User: The target is a ParB/Sulfiredoxin domain-containing protein from unclassified Candidatus Saccharibacteria, possibly just one domain: MKVDFSEVKKVFLTDHDINHGSNKYAMKCLIDANEQCNGRWIRRELNSIEVQRIVLPNHRSHNRKISNLPLVPETGLTVEDTLKRLNLLADYATKNPCCWNIIQRSRTSKSPVFLITQPLERNRDHSKLANFTGHRLYHLDGLHRLVAWGLNGRYVDRKYEPITAFIVGR

The starting design is a 77-residue minibinder: MLTEKQVKDIKALIEELDKDEDSAKKNMKALEETGAKKTKEGKEAYYANNGVAFGAWKTADDLEEILEDDAKEKAAQ

Structure prediction before any mutation:
């Protein structure tokens, strides 16, 4: 369903306190993505396969002093890649408690995710993303929710709940 | 590729940014613990320090990525 950017912003602000620096950054990414894609937003539900294929930027630990155990160690990995990696890590909660706590708080969230159909231009988080030959969805906002849902088994058939996404571009 | 001096200067800047982040986070914690955050002035101070902390963290993270890219490029020589 086609939606105006004003609706996209309104929905984002419902769940995000714009006074926090991370949310200001995410809003700037939405504004830049809107400009890049000429305001061509849609709202739709993703299935579990589509969600797991979402392409992520790298995401390092917020606490570089304890351990540099990143949530997403390199740009271009997917939600599925991230979940597989986390399942192999024995001590992630201990070694990256900041990200782990955000993930735990996010596991029951019903907030939508925000995606773009090609890498966001002139953005450092997207600067290493390649346009893959398949049609892919690229993360703008929702990383910790996407990971939390996967760790909570939401992408398994019997627990699957539809995931609302706002997607800009073709 | 970065020179040795450029790498050293970038590492020094990352250390400075880490100190700025820590100072801002200590200020935020103090505002929460004293209850000062309940006032308009305290909320404004809290969000100003949050902005400093986020900006310092994001910039340091970007600089670390630049150093990692440089190291990978040199190793590929």
């Amino acid at each position: 369903m086609k939606v105006d950017f004003s609706e996209v912003k309104k929905v984002f602000l419902t769940d995000h306190d714009i006074n926090h620096g991370s949310n200001k950054y995410a809003m700037k990414c939405l504004i830049d993505a809107n400009e890049q894609c000429n305001g061509r937003w849609i709202r739709r539900e993703l299935n579990s396969i589509e969600v797991q294929r979402i392409v992520l930027p790298n995401h390092r630990s917020h606490n570089r002093k304890i351990s540099n155990l990143p949530l997403v160690p390199e740009t271009g990995l997917t939600v599925e890649d991230t979940l597989k990696r986390l399942n192999l890590l024995a001590d992630y909660a201990t070694k990256n408690p900041c990200c782990w706590n955000i993930i735990q708080r996010s596991r029951t969230s019903k907030s939508p995710v925000f995606l773009i159909t090609q890498p966001l231009e002139r953005n450092r988080d997207h600067s290493k993303l390649a346009n893959f030959t398949g049609h892919r969805l690229y993360h703008l906002d929702g990383l910790h929710r996407l990971v939390a849902w996967g760790l909570n088994g939401r992408y398994v058939d019997r627990k699957y709940e539809p995931i609302t996404a706002f997607i800009v571009g073709r | 590729m970065l020179t040795e001096k450029q790498v050293k200067d970038i590492k020094a800047l990352i250390e400075e940014l880490d100190k700025d982040e820590d100072s801002a986070k200590k200020n935020m914690k103090a505002l929460e613990e004293t209850g000062a955050k309940k006032t308009k002035e305290g909320k404004e101070a809290y969000y100003a320090n949050n902005g400093v902390a986020f900006g310092a963290w994001k910039t340091a993270d970007d600089l670390e990525e630049i150093l990692e890219d440089d190291a990978k490029e040199k190793a590929a020589q």

How does it sit?

Advisor: Mostly along its second helix. Binder Tyr47, Asn50 and Phe54 lie against the target stretch from Asp17 to Tyr25, and Trp57 rests on target His62. Binder Asp18, Asp22, Asp61, Glu64, Glu65, Glu68 and Asp69 pair with a basic surface formed by target Arg60, Arg64, Lys65, Arg124 and Lys128. All structures and binding outcomes here are computer predictions, not measurements.

User: In round one, what do Y47H, N50Y, W57F and E64Q do to the complex?

Advisor: They greatly weaken it, by prediction. His47 loses tyrosine's hold on target Asp17 and His20, Tyr50 gives up a hydrogen bond to target Gly21's backbone, and neutral Gln64 drops the salt bridge to target Arg64. Phe57 still rests on target His62. No single mutation can be blamed.

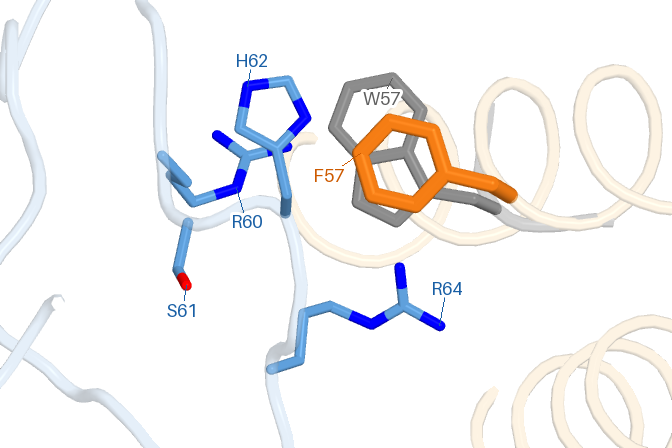
W57F near target Arg60, Ser61, His62 and Arg64, with the old side chain gray, the new orange and target residues blue. In every panel, a dashed line is a polar contact in that particular model; only those that persist from model to model count as bonds in the text.

User: Any binding benefit from Y46S, F54Y, W57Q and A60E?

Advisor: None, they're a predicted liability. Tyr54 keeps phenylalanine's contacts, Gln57 hydrogen-bonds to target His62, and Glu60 pairs with target Arg64. However, Ser46 loses a faint touch on target His20, and binder Asp61 loses its salt bridge to target Arg60. New polar contacts may not make up for removing aromatic rings.

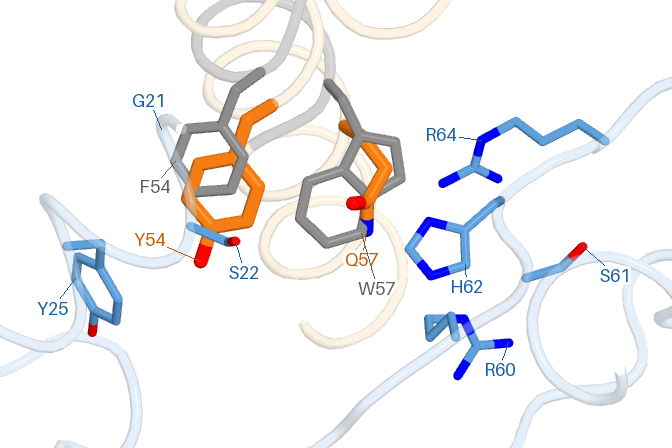
F54Y and W57Q with target Gly21, Ser22, Tyr25 and His62.

User: True or false: with D18N, D61L, E65K and E68I, the binder no longer binds as well as the running best.

Advisor: True, predicted binding is far worse, and no reliable bound arrangement emerges. Each mutation removes an acid that paired with the target's basic surface, and Lys65 adds positive charge. Lost charge complementarity is the likely cause.

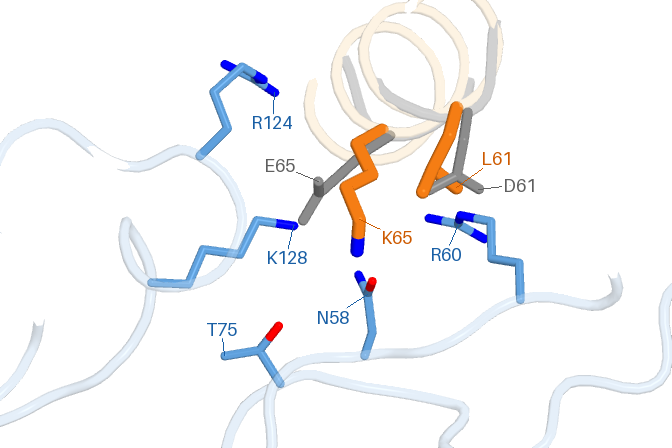
E65K and D61L laid onto the earlier design's pose, near target Arg60, Arg124 and Lys128.

User: Predict the consequence of G51N for target engagement.

Advisor: Probably stronger engagement. Gly51, in the second helix, made no lasting contact. Asparagine hydrogen-bonds to target Asn19's backbone and to target Lys24, which it also leans against. Its amide can both donate and accept hydrogen bonds, which seems to suit this polar spot. G51N joins the running best, and the next mutations build on it.

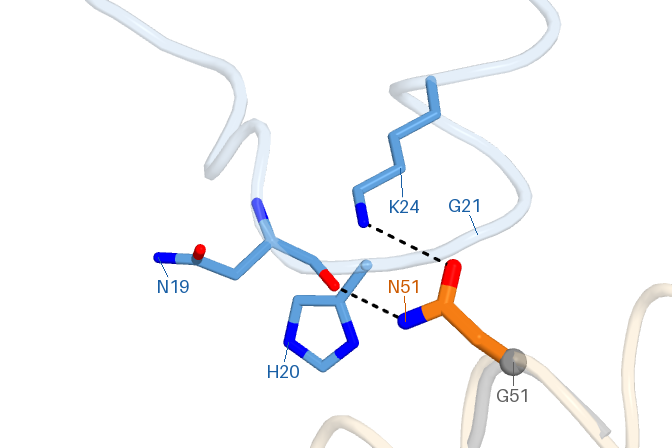
G51N with target Asn19, His20, Gly21 and Lys24.

User: Give a verdict on F54M and D61Q: tighter, looser, or the same?

Advisor: Much looser, as modelled. Met54 keeps target Gly21 and Ser22 but loses Tyr25, which the phenyl ring reached. Gln61 trades the salt bridge with target Arg60 for a hydrogen bond to its backbone. Binder Asn51 also lets go of target Asn19. Either mutation could be responsible.

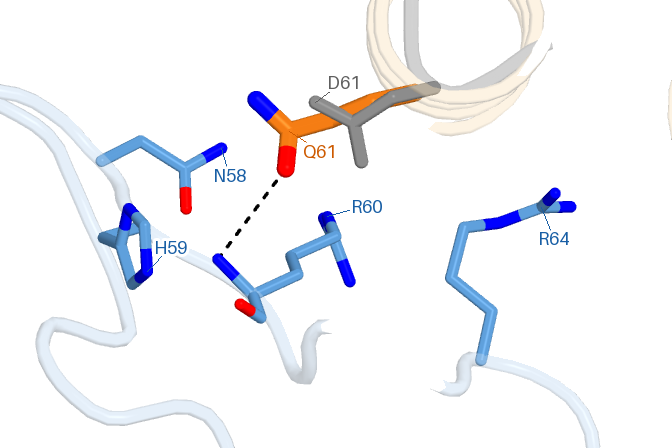
D61Q with target Asn58, His59, Arg60 and Arg64.

User: Would N50Q, F54T, D61Y and E68L be a step backward?

Advisor: Yes, predicted binding worsens sharply, and the binder shifts. Gln50 and Thr54 move from target Gly21 toward Lys24, while Tyr61 and Leu68 touch target Arg60 without the former salt bridges. Binder Tyr47 loses target Asp17, Asn19 and His20. The new contacts apparently don't replace the old fit.

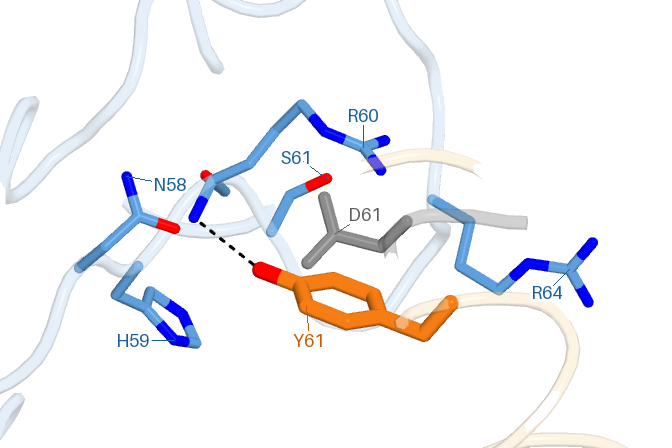
D61Y with target His59, Arg60, Ser61 and Arg64.

User: What do W57F and E64H do to the strength of the complex?

Advisor: They are predicted to weaken it. Phe57 settles on target His62 and Arg64, which tryptophan only grazes in the running best. His64 lies against target Arg60 and Arg64 but loses the salt bridge, and binder Glu65 loses its hydrogen bond to target Asn58. These contacts don't reveal which mutation hurts.

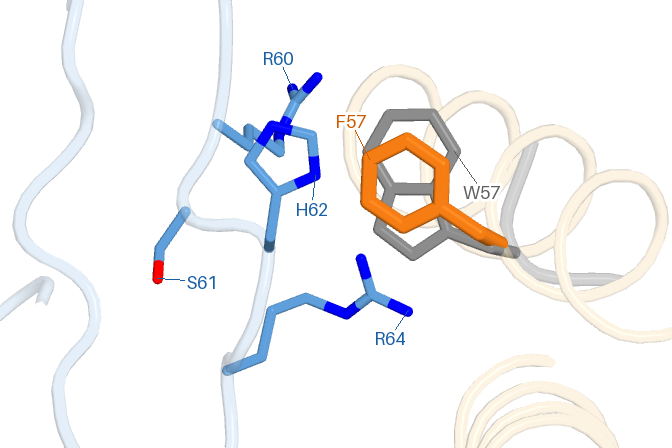
W57F with target Arg60, Ser61, His62 and Arg64.

User: Any benefit from E64L alone?

Advisor: No predicted benefit, no harm. Leucine gives up the salt bridge but still lies against target Arg64, whose hydrocarbon stem can accommodate a nonpolar neighbor. That charge pair looks dispensable. The running best keeps Glu64.

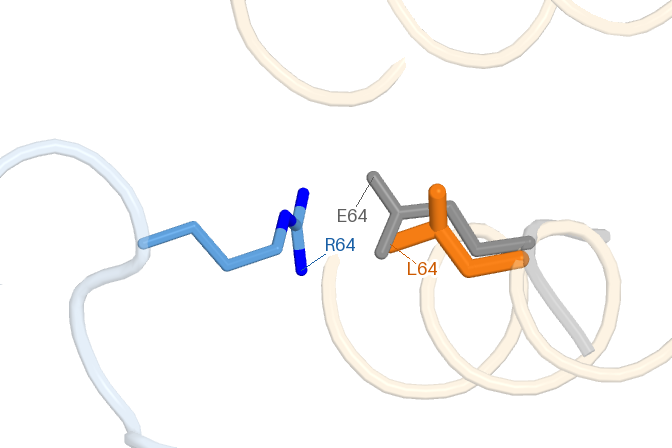
E64L beside target Arg64.

User: True or false: with only E64H, the binder falls behind the running best.

Advisor: False, it is expected to bind about as well, and the running best stands. Histidine stays against target Arg64, with a hydrogen bond replacing the salt bridge. This points to W57F, alone or in combination, as the trouble in round seven.

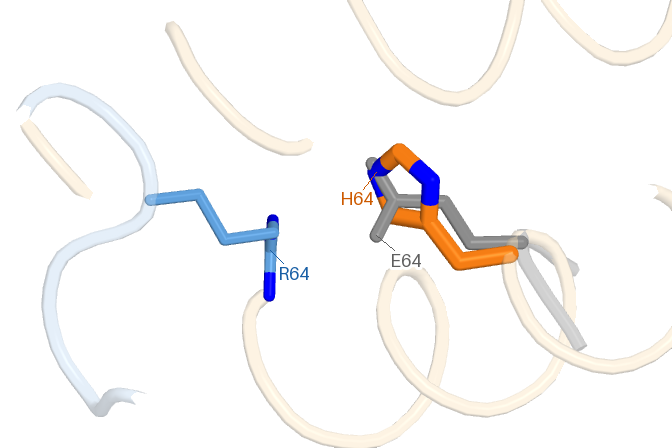
E64H beside target Arg64.

User: How should D62A affect engagement?

Advisor: Probably no change. Binder Asp62 pairs with target Arg124 but also sits near the like-charged target Asp125. Alanine removes both attraction and repulsion while still touching the arginine, so the effects may cancel. Asp62 stays.

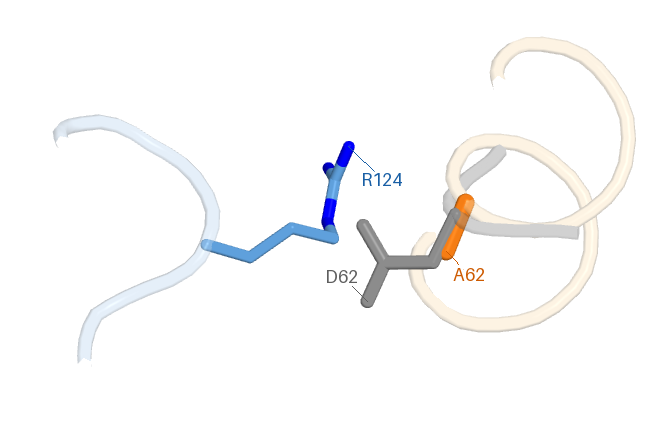
D62A beside target Arg124.

User: Tighter, looser or the same with D18A, Y46K, N50T and E64D?

Advisor: Far looser, by prediction. Ala18 loses the salt bridge to target Arg64, although Asp64 keeps its own. Thr50 no longer hydrogen-bonds to target Gly21, and Lys46 makes no lasting contact. Binder Tyr47 also slips off target His20. Damage in both regions may add up.

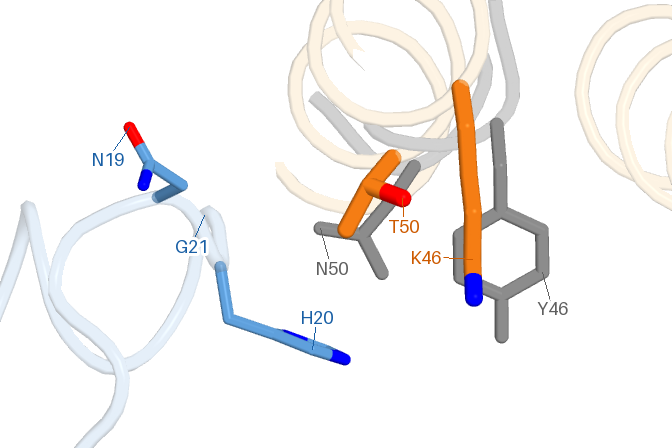
N50T and Y46K near target Asn19, His20 and Gly21.

User: Would D22S and D61S set the binder back?

Advisor: No, the prediction is more like standing still, and neither is kept this round. Position 22, in the first helix, has no stable contact here with either residue. Ser61 loses the salt bridge but stays against target Arg60 and hydrogen-bonds to it through the backbone, while binder Trp57 gains target Ser61. Binder position 61 apparently needn't be acidic.

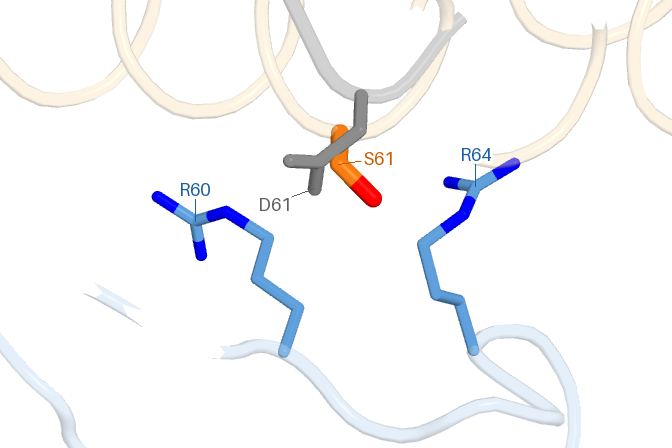
D61S with target Arg60 and Arg64.

User: What do F54Q and D61Q do to the complex?

Advisor: They weaken it greatly in the prediction. Like methionine, Gln54 keeps target Gly21 and Ser22 but misses Tyr25. Gln61 again swaps its salt bridge for target Arg60's backbone. Since serine is tolerated at 61, losing the ring at 54 is the likelier culprit, though D61Q is common to both rounds and may contribute.

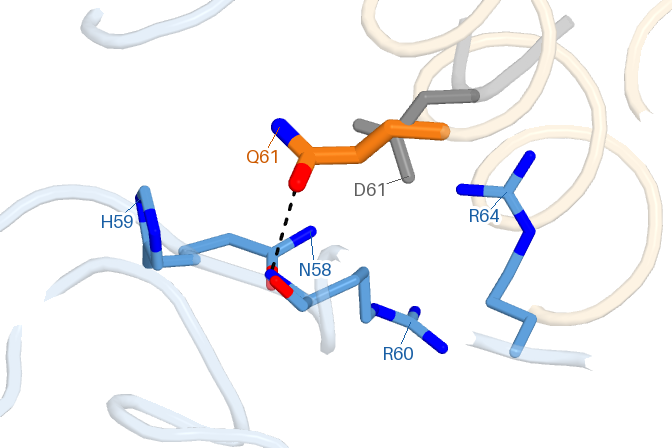
D61Q near target Asn58, His59, Arg60 and Arg64.

User: Any binding benefit from N50S?

Advisor: None, it's a predicted setback. Serine hydrogen-bonds to target His20 instead of Gly21's backbone, and neighboring binder Asn51 loses its bond to target Asn19. Asparagine's length and amide seem to support this small network.

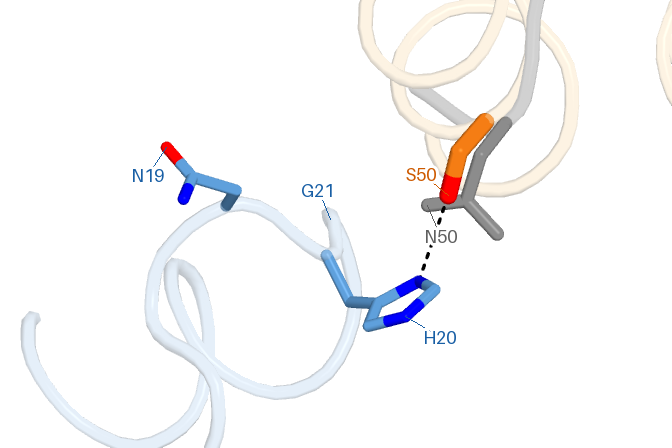
N50S with target Asn19, His20 and Gly21.

User: True or false: with D9E, D22S, D61S and E64L, the binder binds less well than the running best.

Advisor: False, it is predicted to bind better, and all four carry forward. Glu9, like the aspartate before it, makes no lasting contact, and Ser22 only brushes target Asn63. With Ser61 again in place of the acid, Leu64 now lies against both target Arg60 and Arg64. Binder Trp57 gains target His59 and a hydrogen bond to Arg60's backbone. D22S with D61S was neutral, as was E64L, so the gain may come from combining them, but a role for D9E can't be excluded.

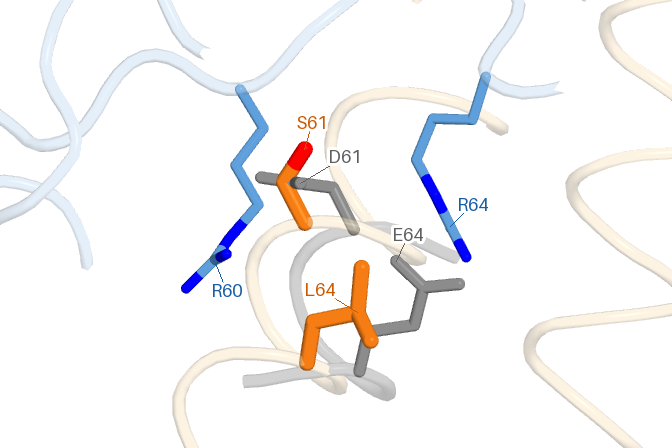
E64L and D61S with target Arg60 and Arg64.

User: Predict the consequence of K25L and E65D for engagement.

Advisor: Probably stronger engagement, and both are kept. In the first helix, Lys25 only skimmed target His62 and Cys98, whereas Leu25 rests on target Asn63 and removes a positive charge near a basic surface. The shorter Asp65 leaves target Thr75, Arg124 and Lys128 to hydrogen-bond with Asn58 and form a salt bridge with Arg60. Either mutation could supply the gain.

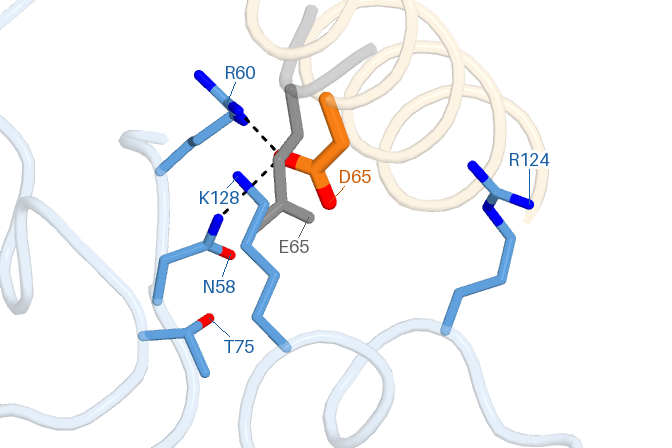
E65D with target Asn58, Arg60, Thr75, Arg124 and Lys128.

User: Which design is best overall?

Advisor: The one carrying D9E, D22S, K25L, G51N, D61S, E64L and E65D. It has a confidently modelled interface and far better predicted binding than the start: MLTEKQVKEIKALIEELDKDESSALKNMKALEETGAKKTKEGKEAYYANNNVAFGAWKTASDLLDILEDDAKEKAAQ

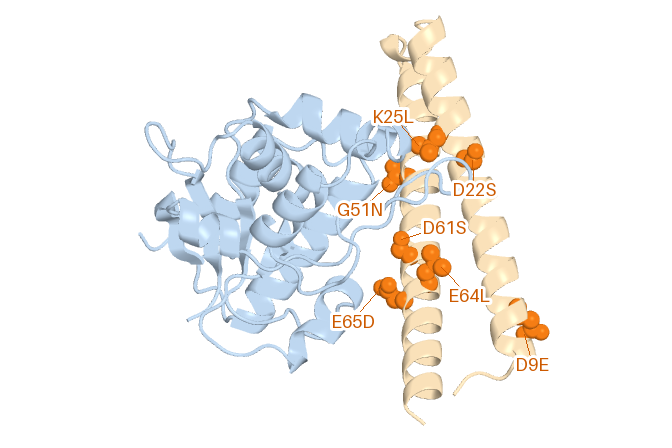
The final complex, with the target pale blue, the binder pale orange and side chains that differ from the start as orange spheres.

User: What does this target want from a binder?

Advisor: Along target Asp17 to Tyr25, the predictions favor asparagines at binder positions 50 and 51 for backbone hydrogen bonds, flanked by Tyr47 and Phe54. They also favor Trp57 against the target's His59 to His62 loop. Only the asparagines are backed by single mutations, so the case for the aromatics is less certain.

On the basic surface, they favor binder acids at 18, 65, 68 and 69, facing target Arg64, Arg60 and Lys128. Not every salt bridge is needed: binder position 62 tolerates alanine, and Ser61 and Leu64 work well alongside the other retained mutations, as does Leu25 against target Asn63.

They argue against shortening Asn50, replacing the aromatic rings, or stripping acids wholesale while adding positive charge opposite the target's arginines and lysines.